The target was UDP-glucose 4-epimerase from Burkholderiaceae, possibly a single domain of it: MALSGKVNDGDWSVAAVTHQVPGGFDCSIQISHPTPDGVFAHEFRHSSIFPNEREAVLAGLREGMVWVQLKMSKTLSM

The starting binder was a nanobody (VHH): EVQLVESGGGLVQPGGSLTLSCAASGFTFSDYRMAWYRQAPGKKRELVAGVLSGRATVYMDSVKGRFTISRDNAKNSVYLQMNSLRAEDTAVYYCAAMQSRGGQLLVKYWGQGTLVTVSS

This is the structural model for those sequences.
């Protein structure tokens, strides 16, 4: 069965769900945020294929968190 | 030696289009998430668009539908197609290479910038 994971950053929610594909696993990333008029939702698929579901979920959650950080302009400069 | 070199800036009329390019060298390009930032006079540098390692994209609301970010890992390059330009898009545009460290997204390398002026 698919492995899934979820993390929150403030009102943002990031979820990842794995899929078995040729060569291993990839994942779908689902991002949501409540708004005054409902829920903002955005979904995309990780383009990489991973050897196992755990790596796919972790990569998906990381990429989704990066998406949220960029959307909120929460980046640090070195 | 790491370099991010922006090009394609210039003067353009409102409603016009420009394509910005950023050529990267001195690091493993495919390991980095890439973005365009801009800084207008008297304002703080702000995100315009980002492209993630999985090719997902992020845009400011004010540019969504008008700007398209893309990357070509074979050419170590990132692009920003800017259409329907407005005076408010006038700024110096910077290419940025980013990595996550300990759950925080960091800009590790900045380019020197290319000026875009939108004026009639």
């Amino acid at each position: 069965m698919a492995l899934s994971g979820k993390v929150n950053d403030g009102d943002w929610s990031v979820a990842a769900v794995t899929h078995q594909v040729p060569g291993g696993f990839d994942c779908s990333i689902q991002i949501s945020h409540p708004t005054p008029d409902g829920v903002f939702a955005h979904e995309f698929r990780h383009s990489s294929i991973f050897p196992n579901e755990r790596e796919a979920v972790l990569a998906g959650l990381r990429e989704g968190m990066v998406w949220v950080q960029l959307k909120m302009s929460k980046t640090l400069s070195m | 030696e790491v370099q991010l070199v922006e090009s394609g800036g210039g003067l353009v009329q409102p409603g016009g289009s420009l394509t910005l390019s950023c050529a990267a060298s001195g690091f493993t390009f495919s390991d980095y998430r890439m973005a365009w930032y801009r800084q207008a006079p008297g304002k703080k540098r702000e995100l315009v668009a980002g492209v993630l390692s999985g090719r997902a994209t992020v845009y400011m609301d004010s540019v969504k539908g008008r700007f398209t970010i893309s990357r070509d890992n074979a050419k170590n390059s990132v692009y920003l197609q800017m259409n329907s330009l407005r005076a408010e898009d006038t700024a110096v545009y910077y290419c940025a290479a980013m990595q996550s460290r300990g759950g925080q997204l960091l800009v590790k390398y900045w380019g020197q910038g290319t000026l875009v002026t939108v004026s009639s």

The site centred on a target helix spanning Arg62 to Lys71, flanked by Phe44 to Ser47 and by a tail ending at Met78. The nanobody's CDR2 lay against the helix, while CDR3 paired backbone to backbone with the tail. Numbering is sequential along each chain, rather than by an antibody scheme. All structures and outcomes here came from computation, not experiment.

## Mutant 1: p.Val58Leu

The binder's Val58, in CDR2, rested against target Trp67, Leu70 and Lys71. With leucine there, predicted affinity fell sharply, and no reliable binding pose emerged. This patch of helix may fit valine too closely to accept a longer side chain.

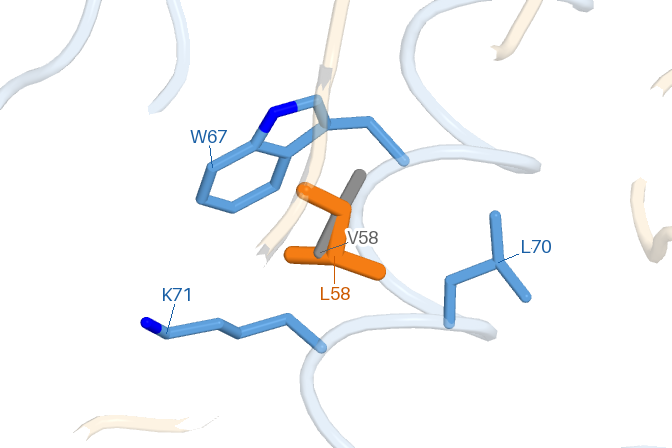
The p.Val58Leu swap overlaid on the earlier pose, with the old side chain gray, the new one orange, and target Trp67, Leu70 and Lys71 blue. These views use one predicted model apiece and draw its polar contacts as dashes; the text follows the consensus of the predictions, so the two can differ.

## Mutant 2: p.Ser100Gln

Ser100, in CDR3, only grazed target Val66. Glutamine left predicted affinity essentially unchanged and was not kept. It packed against Val66, but a backbone hydrogen bond gained between binder Ser53 and target Ser47 came with one lost between binder Leu105 and target Gln69. These changes may have cancelled out.

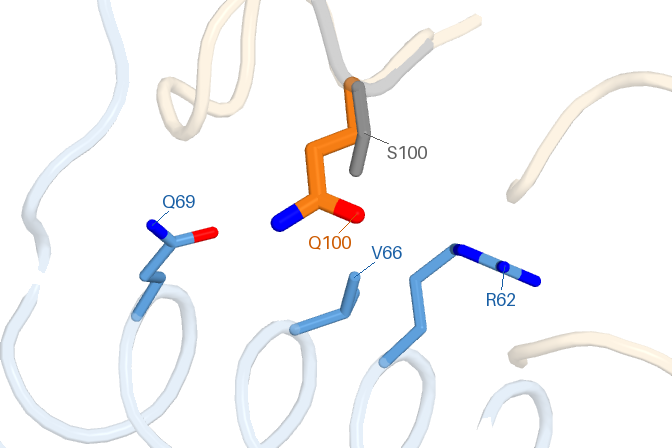
The p.Ser100Gln swap beside target Arg62, Val66 and Gln69.

## Mutant 3: p.Gly54Tyr/p.Val58Leu

In CDR2, Gly54 lightly brushed target Ser47 and Glu63, while Val58 sat on the helix. Predicted affinity dropped steeply, and the complex could not be modelled with confidence. Leucine alone had already done as much, so tyrosine's effect was unclear.

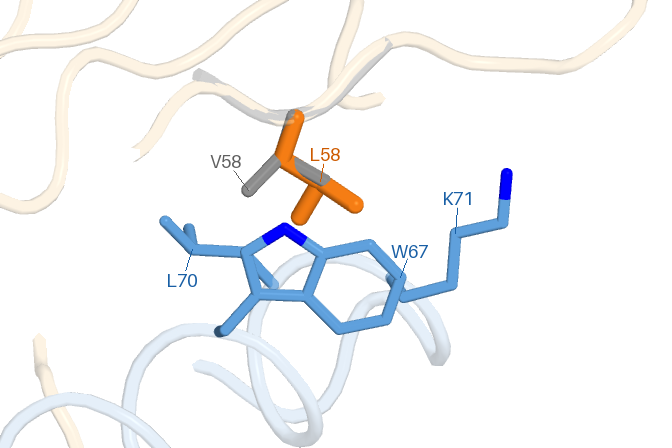
The p.Val58Leu swap on the earlier pose, with target Trp67, Leu70 and Lys71.

## Mutant 4: p.Gly54Gln/p.Val58Leu

Here polar glutamine replaced the glycine near target Ser47 and Glu63, and leucine again replaced the helix-facing valine. A large fall in predicted affinity followed, with no dependable pose. Glutamine evidently could not make up for the leucine.

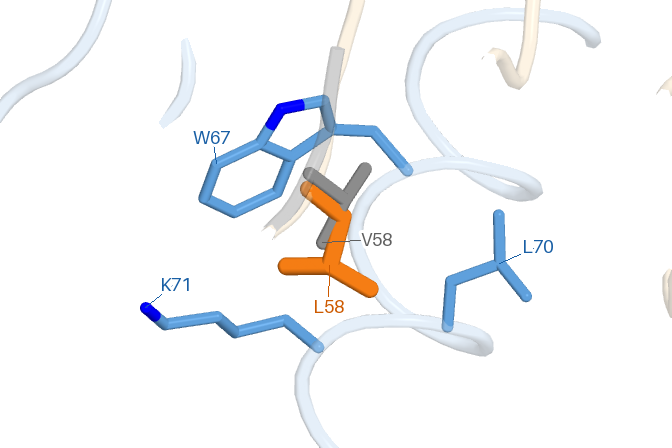
Target Trp67, Leu70 and Lys71 around p.Val58Leu, overlaid on the earlier pose.

## Mutant 5: p.Gly54Asn

This swap changed only the binder's glycine beside target Ser47 and Glu63. Predicted affinity fell heavily, and the nanobody's placement became uncertain. Glycine fits tight spaces and allows unusual backbone angles, and CDR2 may have needed either property.

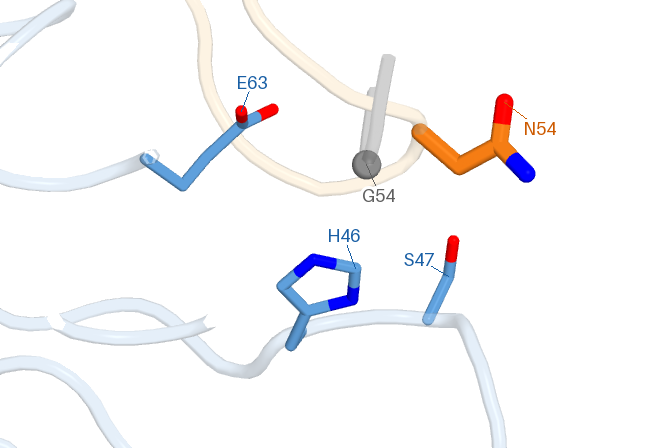
The p.Gly54Asn swap on the earlier pose, near target His46, Ser47 and Glu63.

## Mutant 6: p.Val58Ile/p.Ser100Asp

Binder Val58 contacted target Trp67, Leu70 and Lys71, and binder Ser100 just reached target Val66. Together the swaps sent predicted affinity far down, leaving no trustworthy pose. Extra bulk at 58, a new negative charge at 100, or both could have been responsible.

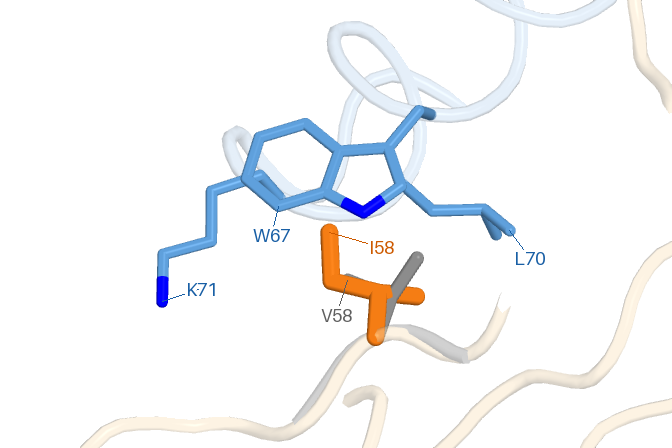
The p.Val58Ile swap on the earlier pose, against target Trp67, Leu70 and Lys71.

## Mutant 7: p.Ser53Ile/p.Gln104Val

Ser53 in CDR2 hydrogen-bonded to target Glu63 through both side chain and backbone, and Gln104 in CDR3 leaned on target Leu76. Predicted affinity rose, making this the best design so far.

Ile53 kept the backbone bond, and Val104 stayed on Leu76. Target Ser47 gained a backbone bond with binder Gly54 and packing from binder Arg55, although binder Leu105 lost its bond to target Gln69. Isoleucine may have resettled CDR2, and valine may have better suited its nonpolar neighbour, but neither swap was tried alone.

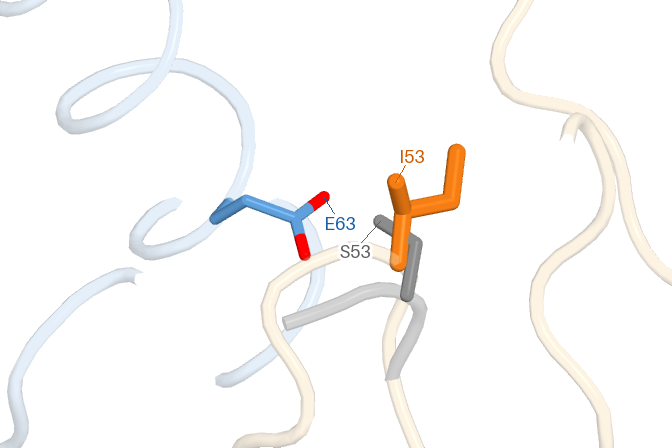
The p.Ser53Ile swap beside target Glu63.

## Mutant 8: p.Ala56Asn

Ala56, in CDR2, lay against target Phe44. Predicted affinity fell below that of the best design so far. Asparagine kept this contact and hydrogen-bonded to target His42, but binder Gly54 lost backbone bonds to target Ser47 and Glu63, and binder Arg55 came off Ser47. The larger residue probably displaced the loop.

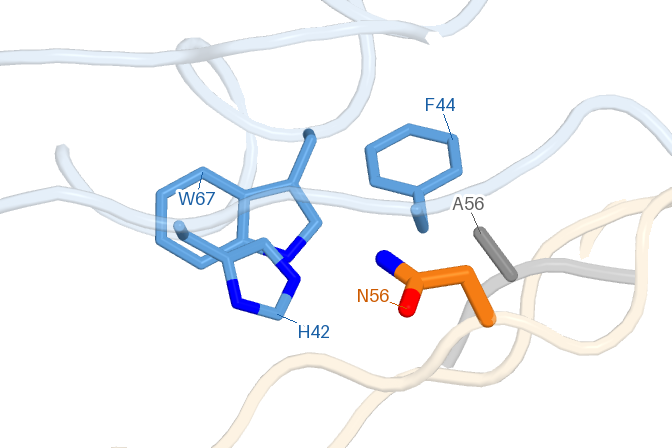
The p.Ala56Asn swap among target His42, Phe44 and Trp67.

## Mutant 9: p.Leu105Phe

Leu105, in CDR3, nestled among target Val66, Gln69, Leu70 and Thr75, its backbone paired with that of Leu76. Phenylalanine brought a steep fall in predicted affinity and no convincing pose. A rigid ring was probably too large for this hollow between helix and tail.

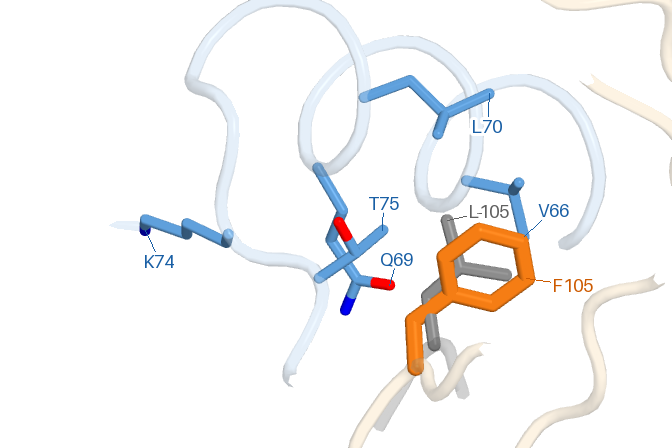
The p.Leu105Phe swap with target Val66, Gln69, Leu70 and Thr75.

## Mutant 10: p.Leu105Tyr

Tyrosine replaced the same leucine between the target's helix and tail. Again predicted affinity fell sharply, without a reliable model of the complex. The result was consistent with a space too tight for aromatic rings.

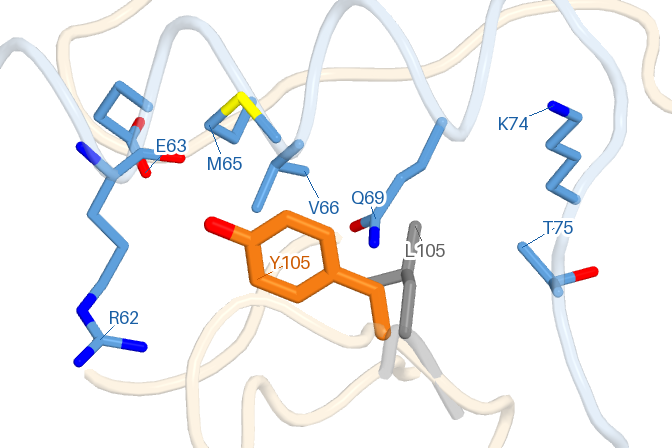
The p.Leu105Tyr swap on the earlier pose, near target Met65, Val66, Gln69 and Thr75.

## Mutant 11: p.Ser100Gln

Binder Ser100 still scarcely met target Val66, but the design now carried Ile53 and Val104. This time predicted affinity rose, and the mutant became the best design so far.

Gln100 packed against Val66 and hydrogen-bonded to target Gln69. Target Glu63 exchanged its salt bridge with binder Arg33 and its bond with Ile53 for bonds to the backbones of binder Arg55 and Ala56. Glutamine's value apparently depended on the earlier swaps, showing how a neutral change can become useful in a new background.

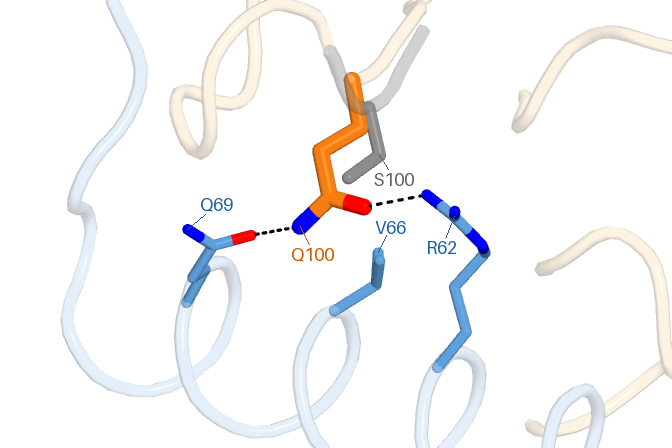
Target Arg62, Val66 and Gln69 around p.Ser100Gln.

## Mutant 12: p.Gln100Pro

The binder's new Gln100 touched target Val66 and bonded to Gln69. With proline, predicted affinity declined. Its ring packed against target Arg62 and Val66 but could not supply the hydrogen bond. Binder residues 54 to 56 also lost their backbone bonds to target Glu63, and these losses likely outweighed the return of the Arg33 salt bridge.

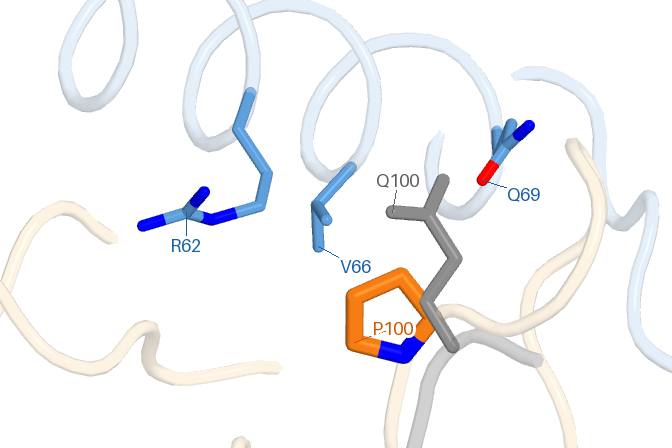
The p.Gln100Pro swap beside target Arg62, Val66 and Gln69.

## Mutant 13: p.Ile53Asn

By now binder Ile53 made only glancing contact with target Ser47 and Glu63. Predicted affinity plunged with asparagine, and no pose was credible. Such sparse contacts did not explain the loss, though an effect on loop shape was possible.

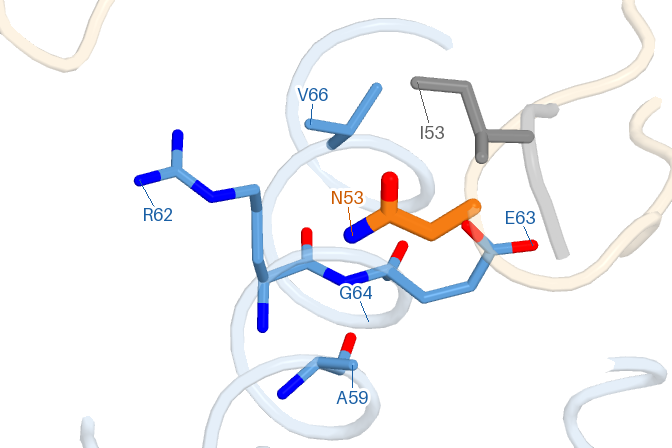
The p.Ile53Asn swap on the earlier pose, near target Arg62, Glu63 and Val66.

## Mutant 14: p.Val107His

Val107, in CDR3, paired through its backbone with target Leu76 and Met78. Predicted affinity held about level, so valine stayed. Histidine packed against Leu76 without that pairing, while the binder's framework Arg45 formed a backbone bond with Leu76. Other contacts shifted too, and gains seemingly balanced losses.

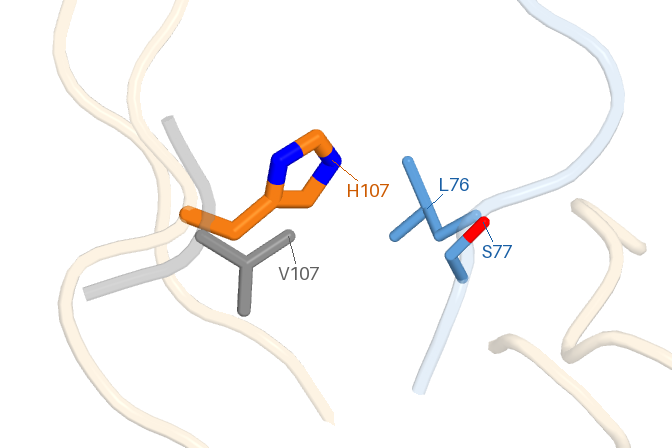
The p.Val107His swap beside target Leu76 and Ser77.

## Mutant 15: p.Leu105Met

Binder Leu105 occupied the hollow lined by target Val66, Gln69, Leu70 and Thr75. Methionine lowered predicted affinity, though less drastically than the aromatic swaps had. It kept leucine's contacts, but binder Ala56 lost its bond to target Glu63. A flexible chain may have fitted where rings could not, yet less snugly than leucine.

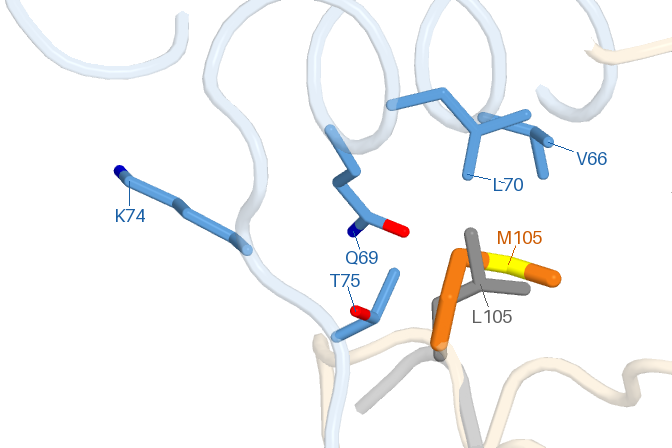
The p.Leu105Met swap among target Val66, Gln69, Leu70 and Thr75.

## Mutant 16: p.Thr57Leu

Thr57, in CDR2, met target Trp67 through a backbone hydrogen bond. Predicted affinity fell with leucine. That bond survived, but target Glu63 left the backbone of binder residues 54 to 56 and returned to Arg33 and Ile53. Threonine may therefore have helped indirectly, by shaping the loop.

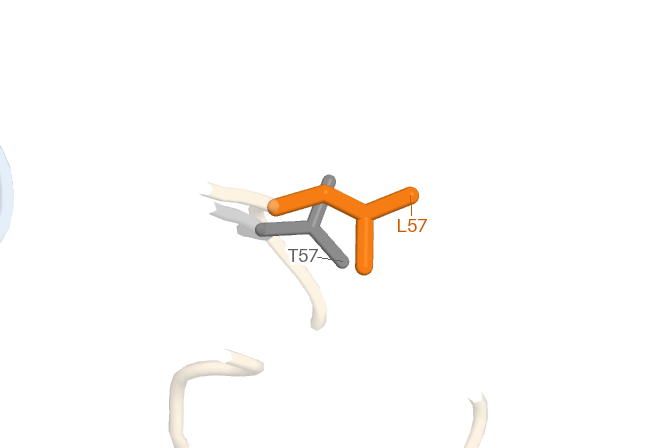
The p.Thr57Leu swap, with no target residue near enough to draw.

## Mutant 17: p.Gly54His/p.Ala56Asn

The backbones of binder Gly54 and Ala56 both bonded to target Glu63; the glycine also bonded to target Ser47, and the alanine touched Phe44. The fall in predicted affinity was large. His54 hydrogen-bonded to target His46 and Ser47, and Asn56 to target His42, but the loop's backbone bonds to Glu63 disappeared. The new side-chain bonds appeared to be poor substitutes.

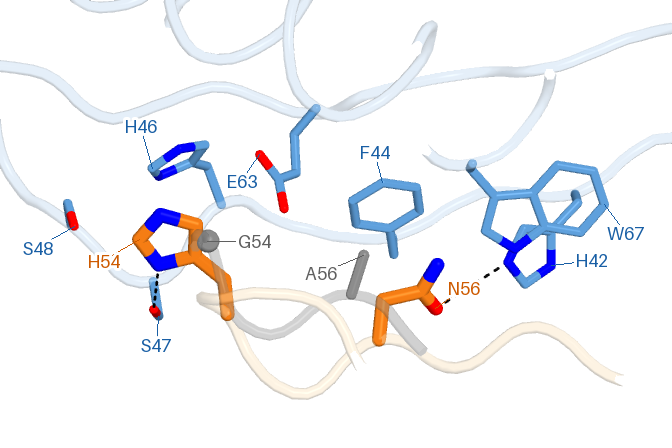
The p.Gly54His/p.Ala56Asn swaps with target His42, Phe44, His46, Ser47 and Glu63.

## Mutant 18: p.Arg33Thr

Arg33, in CDR1, rested on target Val66 and, no longer bridged to Glu63, lay near the target's similarly positive Arg62. Predicted affinity rose with threonine, which was kept. The Val66 contact remained, and binder Leu52, Met98 and Trp110 gained packing against target Leu70, Thr75 and Ser77, respectively. Removing charge repulsion and bulk probably let the nanobody settle closer.

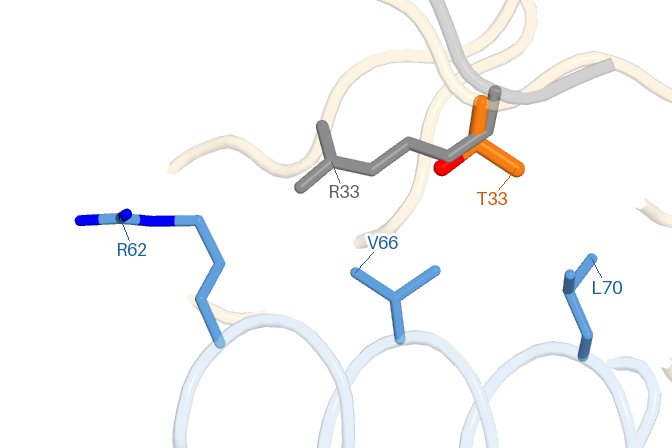
The p.Arg33Thr swap near target Arg62, Val66 and Leu70.

## The final design

The best design overall was mutant 18: EVQLVESGGGLVQPGGSLTLSCAASGFTFSDYTMAWYRQAPGKKRELVAGVLIGRATVYMDSVKGRFTISRDNAKNSVYLQMNSLRAEDTAVYYCAAMQQRGGVLLVKYWGQGTLVTVSS

It carried p.Arg33Thr/p.Ser53Ile/p.Ser100Gln/p.Gln104Val. Its predicted affinity stood far above that of the start, although confidence in the modelled interface was only moderate.

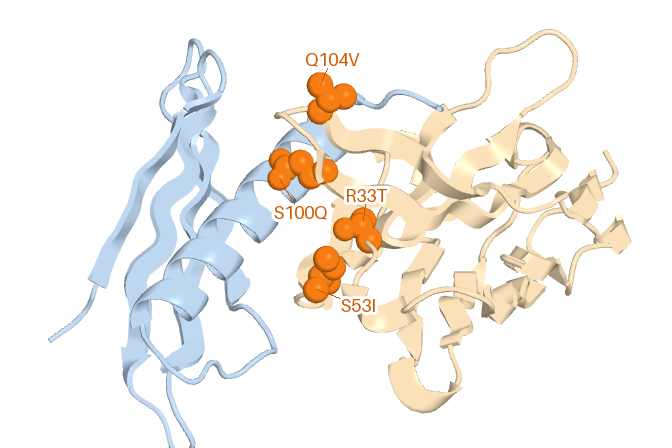
The final complex, with the target pale blue, the binder pale orange and the changed side chains as orange spheres.

## What this target wants

The predictions favored closely fitting aliphatic side chains on the target helix, especially binder Val58 and Leu105. In CDR2 they favored small Gly54 and Ala56, flanked by Ile53 and Thr57, with the backbone bonding to target Ser47, Glu63 and Trp67. CDR3 held the target's tail through backbone pairing at 105 and 107, alongside nonpolar Val104, whose benefit was inseparable from that of Ile53. In this background, a long polar glutamine suited position 100 and a small neutral threonine suited 33.

The predictions argued against extra bulk at binder positions 54, 56 and 58, aromatic rings or methionine at 105, asparagine at 53, leucine at 57, proline at 100, and an unpaired positive charge near target Arg62.